The binder covers a patch of the quinol monooxygenase YgiN, from Pseudomonadota, where one face of a helix meets several strands and loops. Leucines and a valine lie there among glutamates, a histidine and a lysine.

Target sequence: MSKIILEGYIVVPDDDLEAVSAELPTHIALTHEEEGCLLFQVTQKPGAPNVFNVYEEFVDQSAFELHQQRVRQSAWGAITTNVERHYTVREQD

The binder is a 115-residue nanobody, and it starts as: QLQLVESGGGLVQAGGSMRLSCAASRNFSGMKVGWHRQAPGKQRELVAKIYREDTYYADSVKGRFTISRDNTKNTVYLQMNSLKVEDTAVYYCAAFDNRKNERYWGQGTQVTVSS

Backbone model:
């Protein structure tokens, strides 16, 4: 089974920044509780408050899909509908 | 099979410190390793985990607990400082072998914090 790596950044609209920032700690905690989550890093870019760098590793495709399903049903999913996503997803053997 | 053995638990006064150890029966340096705890009547919760050099801590323990790994001894530690009565729980070591998608648990060690 190949590890899944997601890497890049997101851009949060000004109107959403407060809500997204407030929910981010909960989103991080819930993601780390997922058994298949190996790494999950979301950090605000220095000098660019609306930009968050993202680096994620999941044990396999199934774990990544379970994560995506949980996120779609979560508070994070609801408040990030207008966030621009600039990242790639790749397999690592 | 991987066996995990926790040690270092016991009774401590609030404000005190304690260090838990989790010794593995074989090399687990490539695995995600973490500490969980279960207070009476509550569900088991993640406290801290380490994978490679990256660490994560639950909000309730940030700044007070430190997870570390000594690969030469096949051991993971949990240093617990500024202990509170609400930290009272059985603490479990867990390792996850991401290549085999298998998780291993220790038998747990009791930590009791008295006021």
């Amino acid at each position: 089974m190949s590890k899944i790596i997601l890497e890049g950044y997101i851009v949060v609209p000004d109107d959403d920044l407060e809500a997204v920032s407030a929910e981010l700690p909960t989103h991080i905690a819930l993601t780390h509780e997922e058994e298949g989550c190996l790494l999950f890093q979301v950090t605000q870019k220095p000098g660019a408050p609306n930009v968050f760098n993202v680096y994620e590793e999941f044990v396999d495709q199934s774990a990544f899909e379970l994560h995506q399903q949980r996120v779609r049903q979560s508070a994070w999913g609801a408040i990030t509908t207008n966030v621009e996503r600039h990242y790639t997803v790749r397999e690592q053997d | 099979q991987l066996q995990l053995v926790e040690s270092g638990g016991g009774l401590v006064q609030a404000g005190g410190s304690m260090r838990l150890s989790c010794a593995a029966s074989r090399n687990f340096s490539g695995m995600k390793v973490g500490w969980h705890r279960q207070a009476p009547g509550k569900q088991r919760e993640l406290v801290a985990k380490i994978y490679r050099e990256d660490t994560y801590y639950a909000d309730s323990v940030k700044g007070r607990f430190t997870i570390s790994r000594d690969n030469t001894k096949n051991t993971v530690y949990l240093q617990m400082n500024s202990l509170k009565v609400e930290d009272t729980a059985v603490y479990y070591c867990a390792a996850f072998d991401n290549r085999k998608n298998e998780r291993y648990w220790g038998q747990g060690t009791q930590v009791t914090v008295s006021s």

All structures and binding effects described here are computed, and none is measured. Residues are numbered sequentially along each chain, without an antibody scheme. Each variant makes its replacements in the running best, at first the starting nanobody.

Binder Asp97, in CDR3, has no steady contact with the target. Which direction does the predicted affinity move with D97S?

Result: Nowhere; it stays about level, and the running best is unchanged. Ser97 only grazes target Val59, probably too lightly to matter.

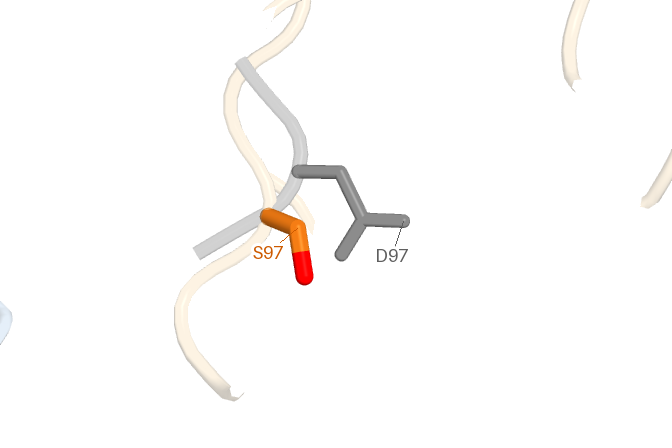
D97S in close-up, with the old side chain gray and the new one orange; target residues, where drawn, are blue. Throughout, dashed lines are the polar contacts of just the one model drawn; the discussion ignores those that don't recur across predictions.

Binder Lys32, in CDR1, hydrogen-bonds to the backbone of target Glu35 and Cys37. In CDR3, Phe96 rests against target Glu35 and Val59, and Asn98 against target Leu38 and Val59. Does combining K32A, F96I and N98A weaken the interaction?

Result: No, the predicted interaction tightens, and this becomes the running best. Ala32 brushes target Leu38, Ile96 keeps Val59 and Ala98 keeps Leu38. Elsewhere, binder Tyr51 gains hydrogen bonds to target Lys3 and Glu57, and binder Tyr56 reaches target Ile28. Smaller side chains may let CDR2 settle closer, though no single replacement can take the credit.

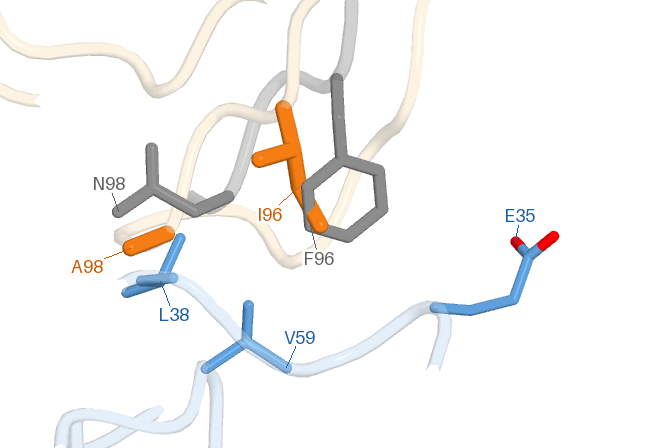
F96I and N98A with target Glu35, Leu38 and Val59.

Binder Arg99, in CDR3, only skims target Met1. Does R99Q hurt or help binding?

Result: It hurts predicted binding greatly, so Arg99 stays. Gln99 skims Met1 too, leaving the drop unexplained by contacts.

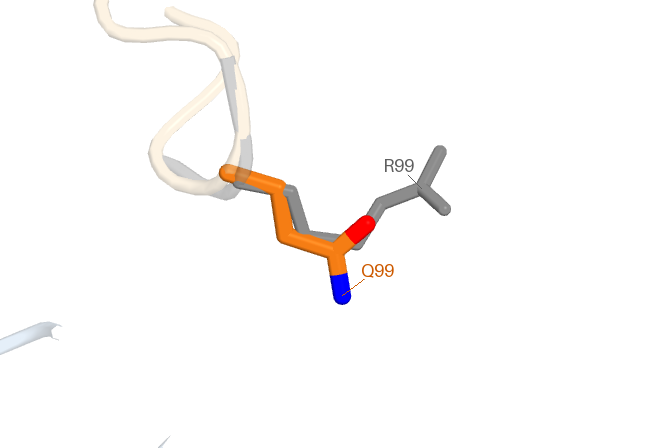
R99Q in close-up.

In CDR2, Lys49 lies against target His32, hydrogen-bonding to it and to the backbone of His32 and Cys37. Binder Tyr51 bonds to target Lys3 and Glu57 while covering Leu38 and Leu39, and binder Tyr56 leans on the target helix at Ile28, Ala29 and His32. Is the K49T, Y51N, Y56Q variant predicted to be the better binder?

Result: No, it is predicted far worse and is set aside. It cannot be placed reliably on the target, so its contacts are unknown. The smaller polar side chains plausibly lack the lysine's reach and the rings' broad surfaces.

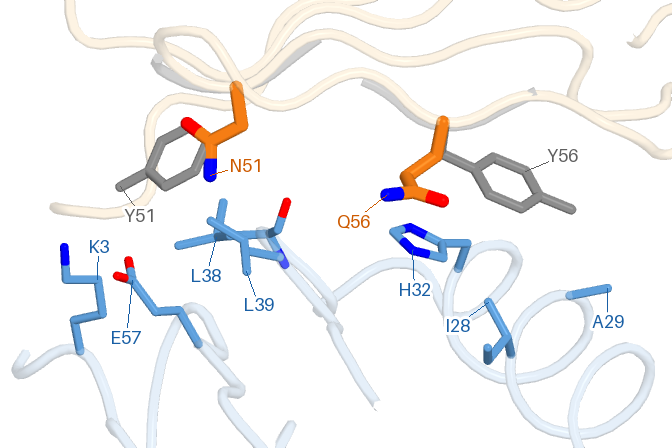
Y56Q and Y51N laid onto the earlier design's pose, with target Lys3, Ile28, His32, Leu38 and Glu57.

Binder Tyr56 lies along target Ile28, Ala29 and His32. Which way does the computed affinity move with Y56F alone?

Result: It stays about the same, and the running best keeps tyrosine. Phe56 meets the same helix residues, suggesting that the ring does the work and the hydroxyl adds little.

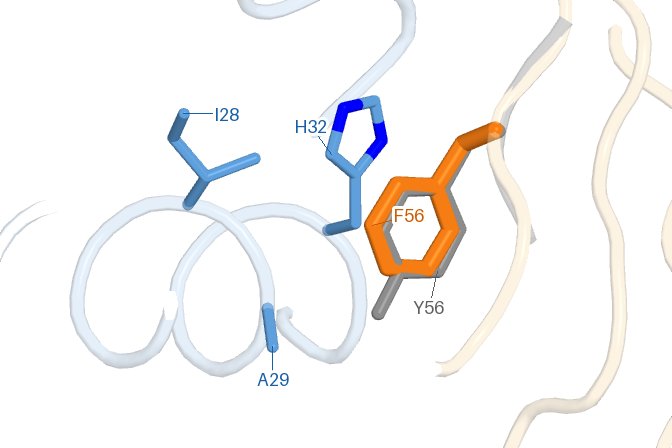
Y56F with target Ile28, Ala29 and His32.

Binder Gly30, in CDR1, has no lasting contact, while Ile96 touches target Val59 and Ala98 touches target Leu38. Do G30P, I96F and A98Y together weaken the interaction?

Result: Yes, the modelled interaction weakens, and none is kept. Pro30 finds no steady partner, Phe96 adds target Glu35, and Tyr98 adds target Lys3 and Val59. However, binder Tyr51 loses its bond to target Glu57, and binder Asn101 loses its contact with target Val59 and its bond to Asp60. The added bulk may displace useful neighbours.

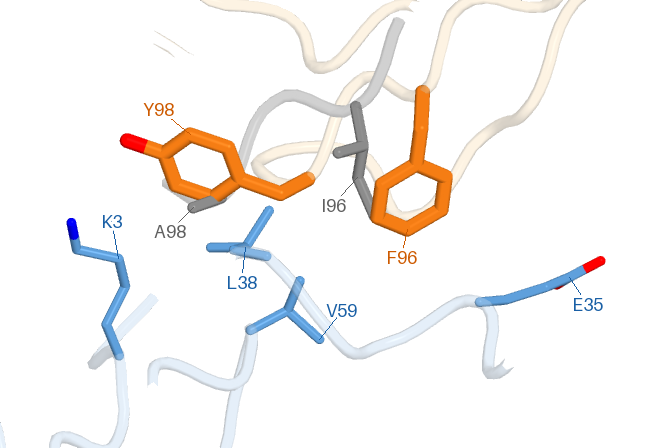
A98Y and I96F with target Lys3, Glu35, Leu38 and Val59.

Binder Gly30 and Asp97 have no steady partners, whereas Asn101, in CDR3, sits against target Met1 and Val59 and hydrogen-bonds to Asp60. Say whether combining G30S, D97S and N101S hurts or helps binding.

Result: It helps predicted binding, and all three enter the running best. Ser30 stays free of steady contact, Ser97 grazes target Val59, and Ser101 keeps the bond to target Asp60. Binder Ala32 now rests firmly on target Leu38. D97S alone is neutral in the starting design, so the gain may come from the other replacements or from the combination.

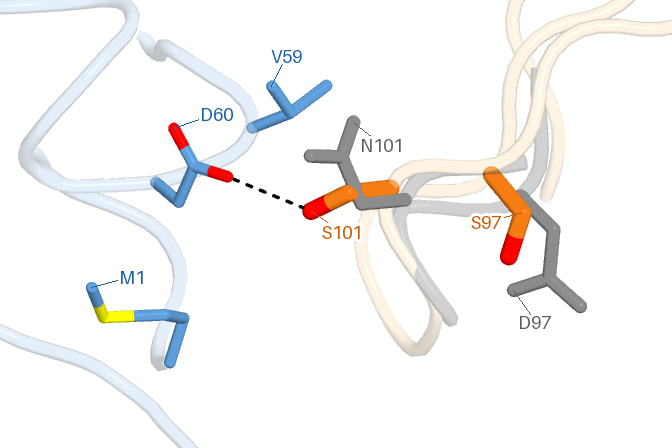
N101S and D97S with target Met1, Val59 and Asp60.

Binder Ala32 touches target Leu38, Ile96 touches target Leu38 and Val59, and Ser101 bonds to target Asp60. Is the A32R, I96F, S101N variant predicted to bind better?

Result: No, it is predicted far worse, and the running best stands. Arg32 bonds to the backbone of target Glu35 and Cys37, as the original lysine does. Phe96 keeps the isoleucine's partners, and Asn101 scarcely reaches target Asp60. Binder Tyr51 again loses its bond to target Glu57, which hints that larger side chains here disturb the seating of CDR2.

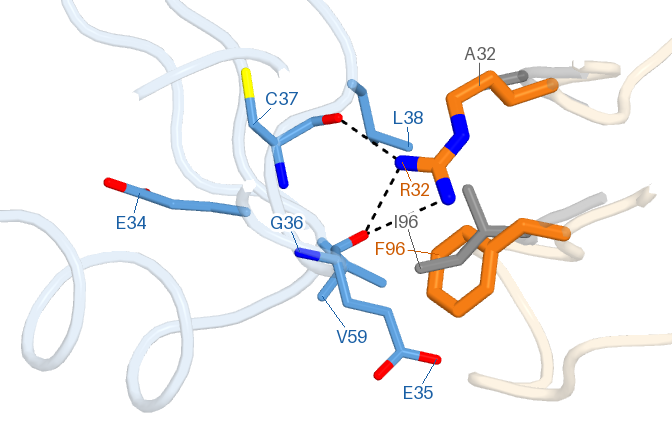
I96F and A32R with target Glu35, Cys37, Leu38 and Val59.

In CDR2, Lys49 bonds to target His32 and Cys37, Asp54 touches target Leu39 and bonds to Gln41, and Tyr56 covers the target helix. Which direction does the predicted affinity take with K49Y, D54L and Y56K?

Result: Steeply downward, and the variant is dropped. No dependable bound arrangement emerges. Losing hydrogen-bonding groups along with the ring on the helix is a likely cause, but the effects cannot be separated.

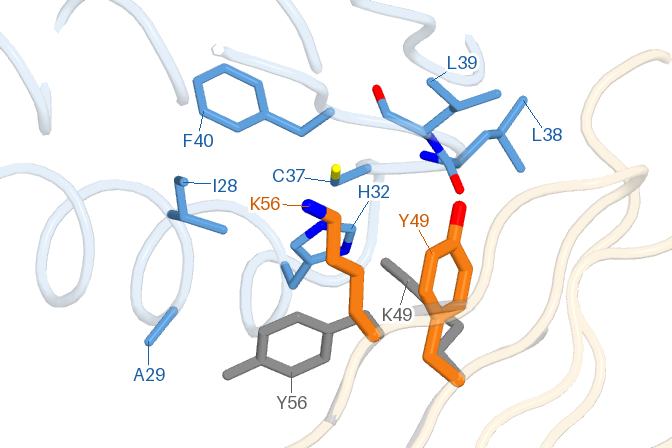
K49Y and Y56K laid onto the earlier design's pose, with target Ile28, Ala29, His32 and Cys37.

Binder Lys100, in CDR3, makes no lasting contact with the target. Does K100E weaken the interaction?

Result: No, the computed interaction tightens, and Glu100 joins the running best. It has no steady partner either, so contacts do not explain the gain. The charge reversal might act at a distance or through the shape of the loop.

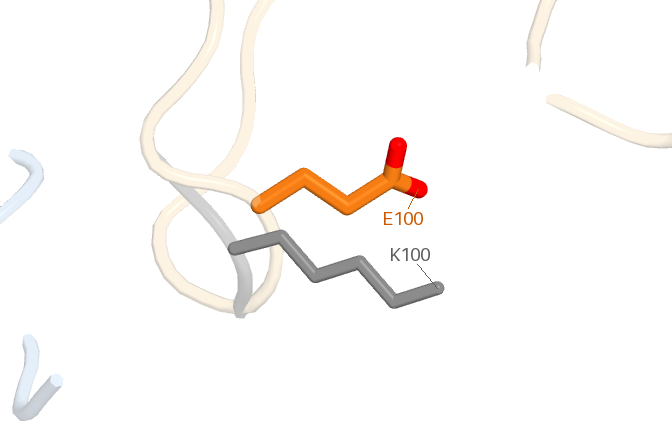
K100E in close-up.

Binder Tyr51 hydrogen-bonds to target Lys3 and Glu57 and lies over Leu38 and Leu39. Say whether Y51E hurts or helps binding.

Result: It hurts predicted binding severely, and Tyr51 stays. The variant's position on the target is uncertain. Glutamate could in principle pair with target Lys3, but its charge probably sits poorly beside Glu57 and the leucines.

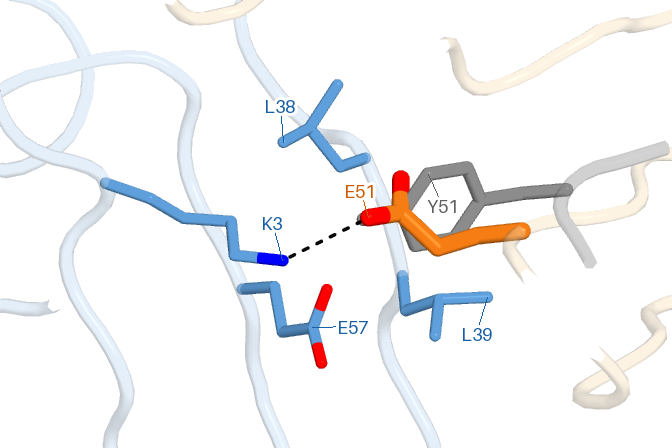
Y51E with target Lys3, Leu38, Leu39 and Glu57.

Binder Lys49 holds target His32 and Cys37, Tyr51 spans target Lys3, Glu57 and the leucines, and Arg103, in CDR3, rests on target Glu35. Is the K49N, Y51I, R103Y variant predicted to be the better binder?

Result: No, it is predicted far worse, has no clear placement and is discarded. Isoleucine is hydrophobic but cannot make the tyrosine's hydrogen bonds, and asparagine may be too short to stand in for lysine. The share of R103Y is unknown.

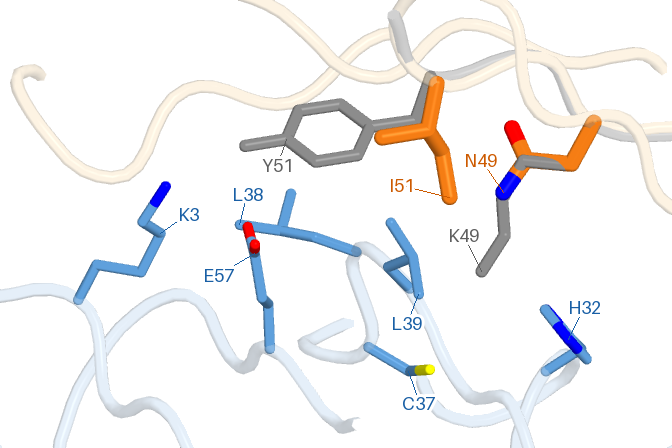
Y51I and K49N laid onto the earlier design's pose, with target Lys3, His32, Cys37, Leu38 and Glu57.

Binder Tyr51 covers the target's leucines and bonds to Lys3 and Glu57, Tyr56 covers the target helix, and Ala98 now sits against target Lys3 and Val59. Where does the modelled affinity go with Y51L, Y56V and A98W?

Result: Sharply downward, so nothing is carried forward. The new contacts cannot be read with confidence. Aliphatic side chains may be poor substitutes for the tyrosines, and tryptophan may crowd a spot that suits alanine.

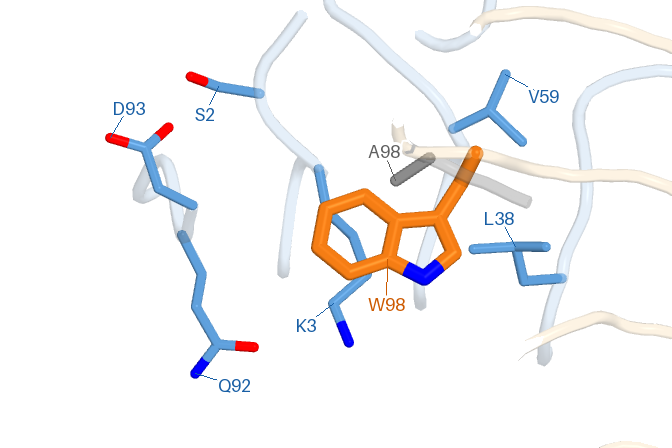
A98W laid onto the earlier design's pose, with target Ser2, Lys3, Leu38 and Val59.

Binder Tyr51 offers a ring to target Leu38 and Leu39, and hydrogen bonds to Lys3 and Glu57. Does Y51T weaken the interaction?

Result: Yes, the predicted interaction weakens greatly, and tyrosine is retained. No trustworthy complex is found. Threonine has a hydroxyl too, but is presumably too short to reach those partners or cover the leucines.

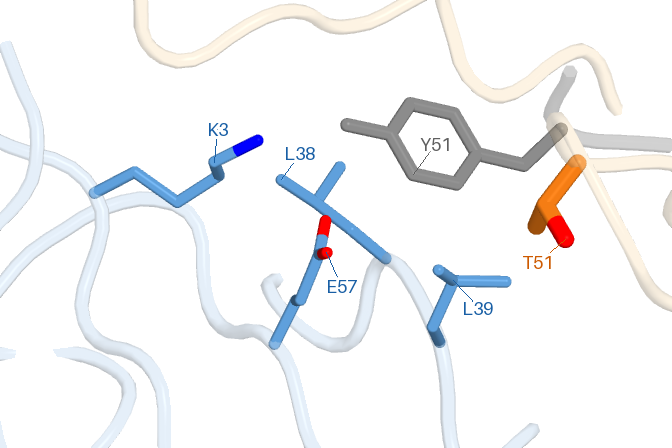
Y51T with target Lys3, Leu38, Leu39 and Glu57.

Binder Arg52, in CDR2, forms a salt bridge with target Glu57 while lying near the positive charge of target Lys3. Does R52Y hurt or help binding?

Result: It hurts computed binding badly, and Arg52 remains. Tyr52 makes no steady contact. The salt bridge appears to be worth more than any relief from repulsion.

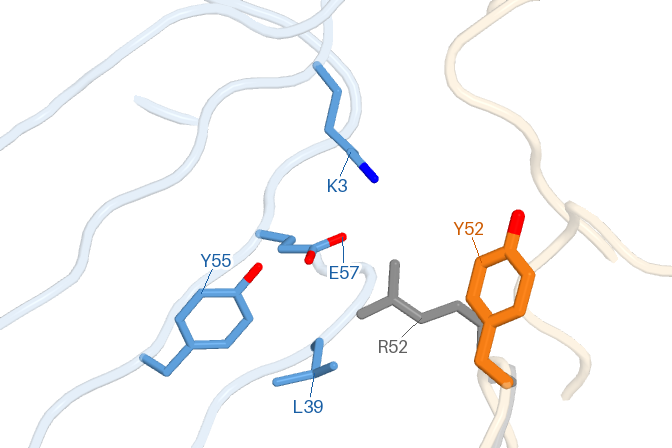
R52Y with target Lys3, Leu39, Tyr55 and Glu57.

In CDR3, Ser97 brushes target Leu38 and Val59, Ala98 meets target Lys3 and Val59, and Ser101 now rests on target Met1. Is the S97D, A98Y, S101N variant predicted to bind better?

Result: No, it is predicted far worse, and the running best holds. Its binding position is unresolved. Crowding is a plausible cause, since every variant with a large aromatic at binder position 98 fares worse, although none tests that change alone.

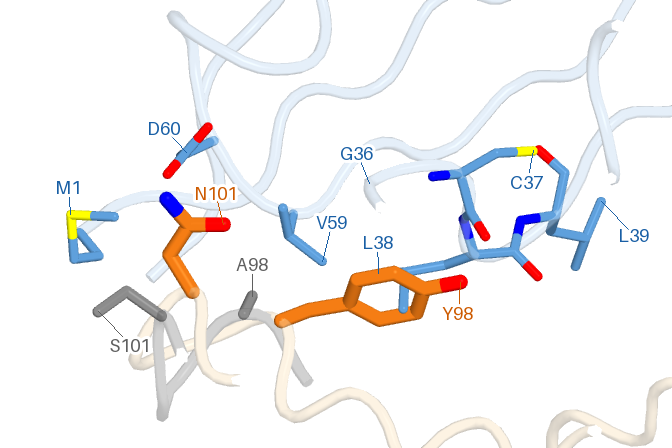
A98Y and S101N laid onto the earlier design's pose, with target Met1, Leu38, Val59 and Asp60.

The overall best carries G30S, K32A, F96I, D97S, N98A, K100E and N101S. It is predicted to bind far better than the starting nanobody, and its interface is modelled with confidence.

Final sequence: QLQLVESGGGLVQAGGSMRLSCAASRNFSSMAVGWHRQAPGKQRELVAKIYREDTYYADSVKGRFTISRDNTKNTVYLQMNSLKVEDTAVYYCAAISARESERYWGQGTQVTVSS

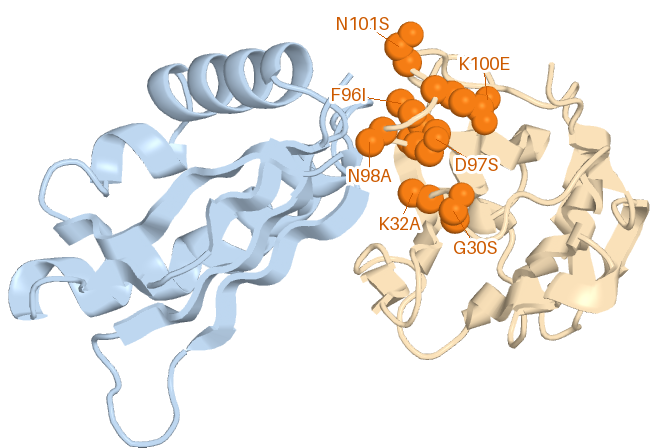
The whole final complex, with the target pale blue, the binder pale orange and side chains that differ from the start as orange spheres.

What does this target want from a binder?

The predictions favor an interface carried by CDR2. Single replacements make the clearest case for Tyr51, which covers target Leu38 and Leu39 while bonding to Lys3 and Glu57, and for Arg52, which pairs with target Glu57. At binder position 56, either tyrosine or phenylalanine suits the helix. Binder Lys49 and Asp54 supply hydrogen bonds, though they are tested only in combinations.

Around target Leu38 and Val59, the predictions favor compact binder side chains: alanine at 32 and 98, isoleucine at 96 and serine at 101, all gained in groups. They also favor binder Arg99 and Glu100, for reasons the contacts do not show. They argue against stripping CDR2 of its rings or its salt bridge, and against bulk at binder positions 32, 96 and 98, even where it adds contacts.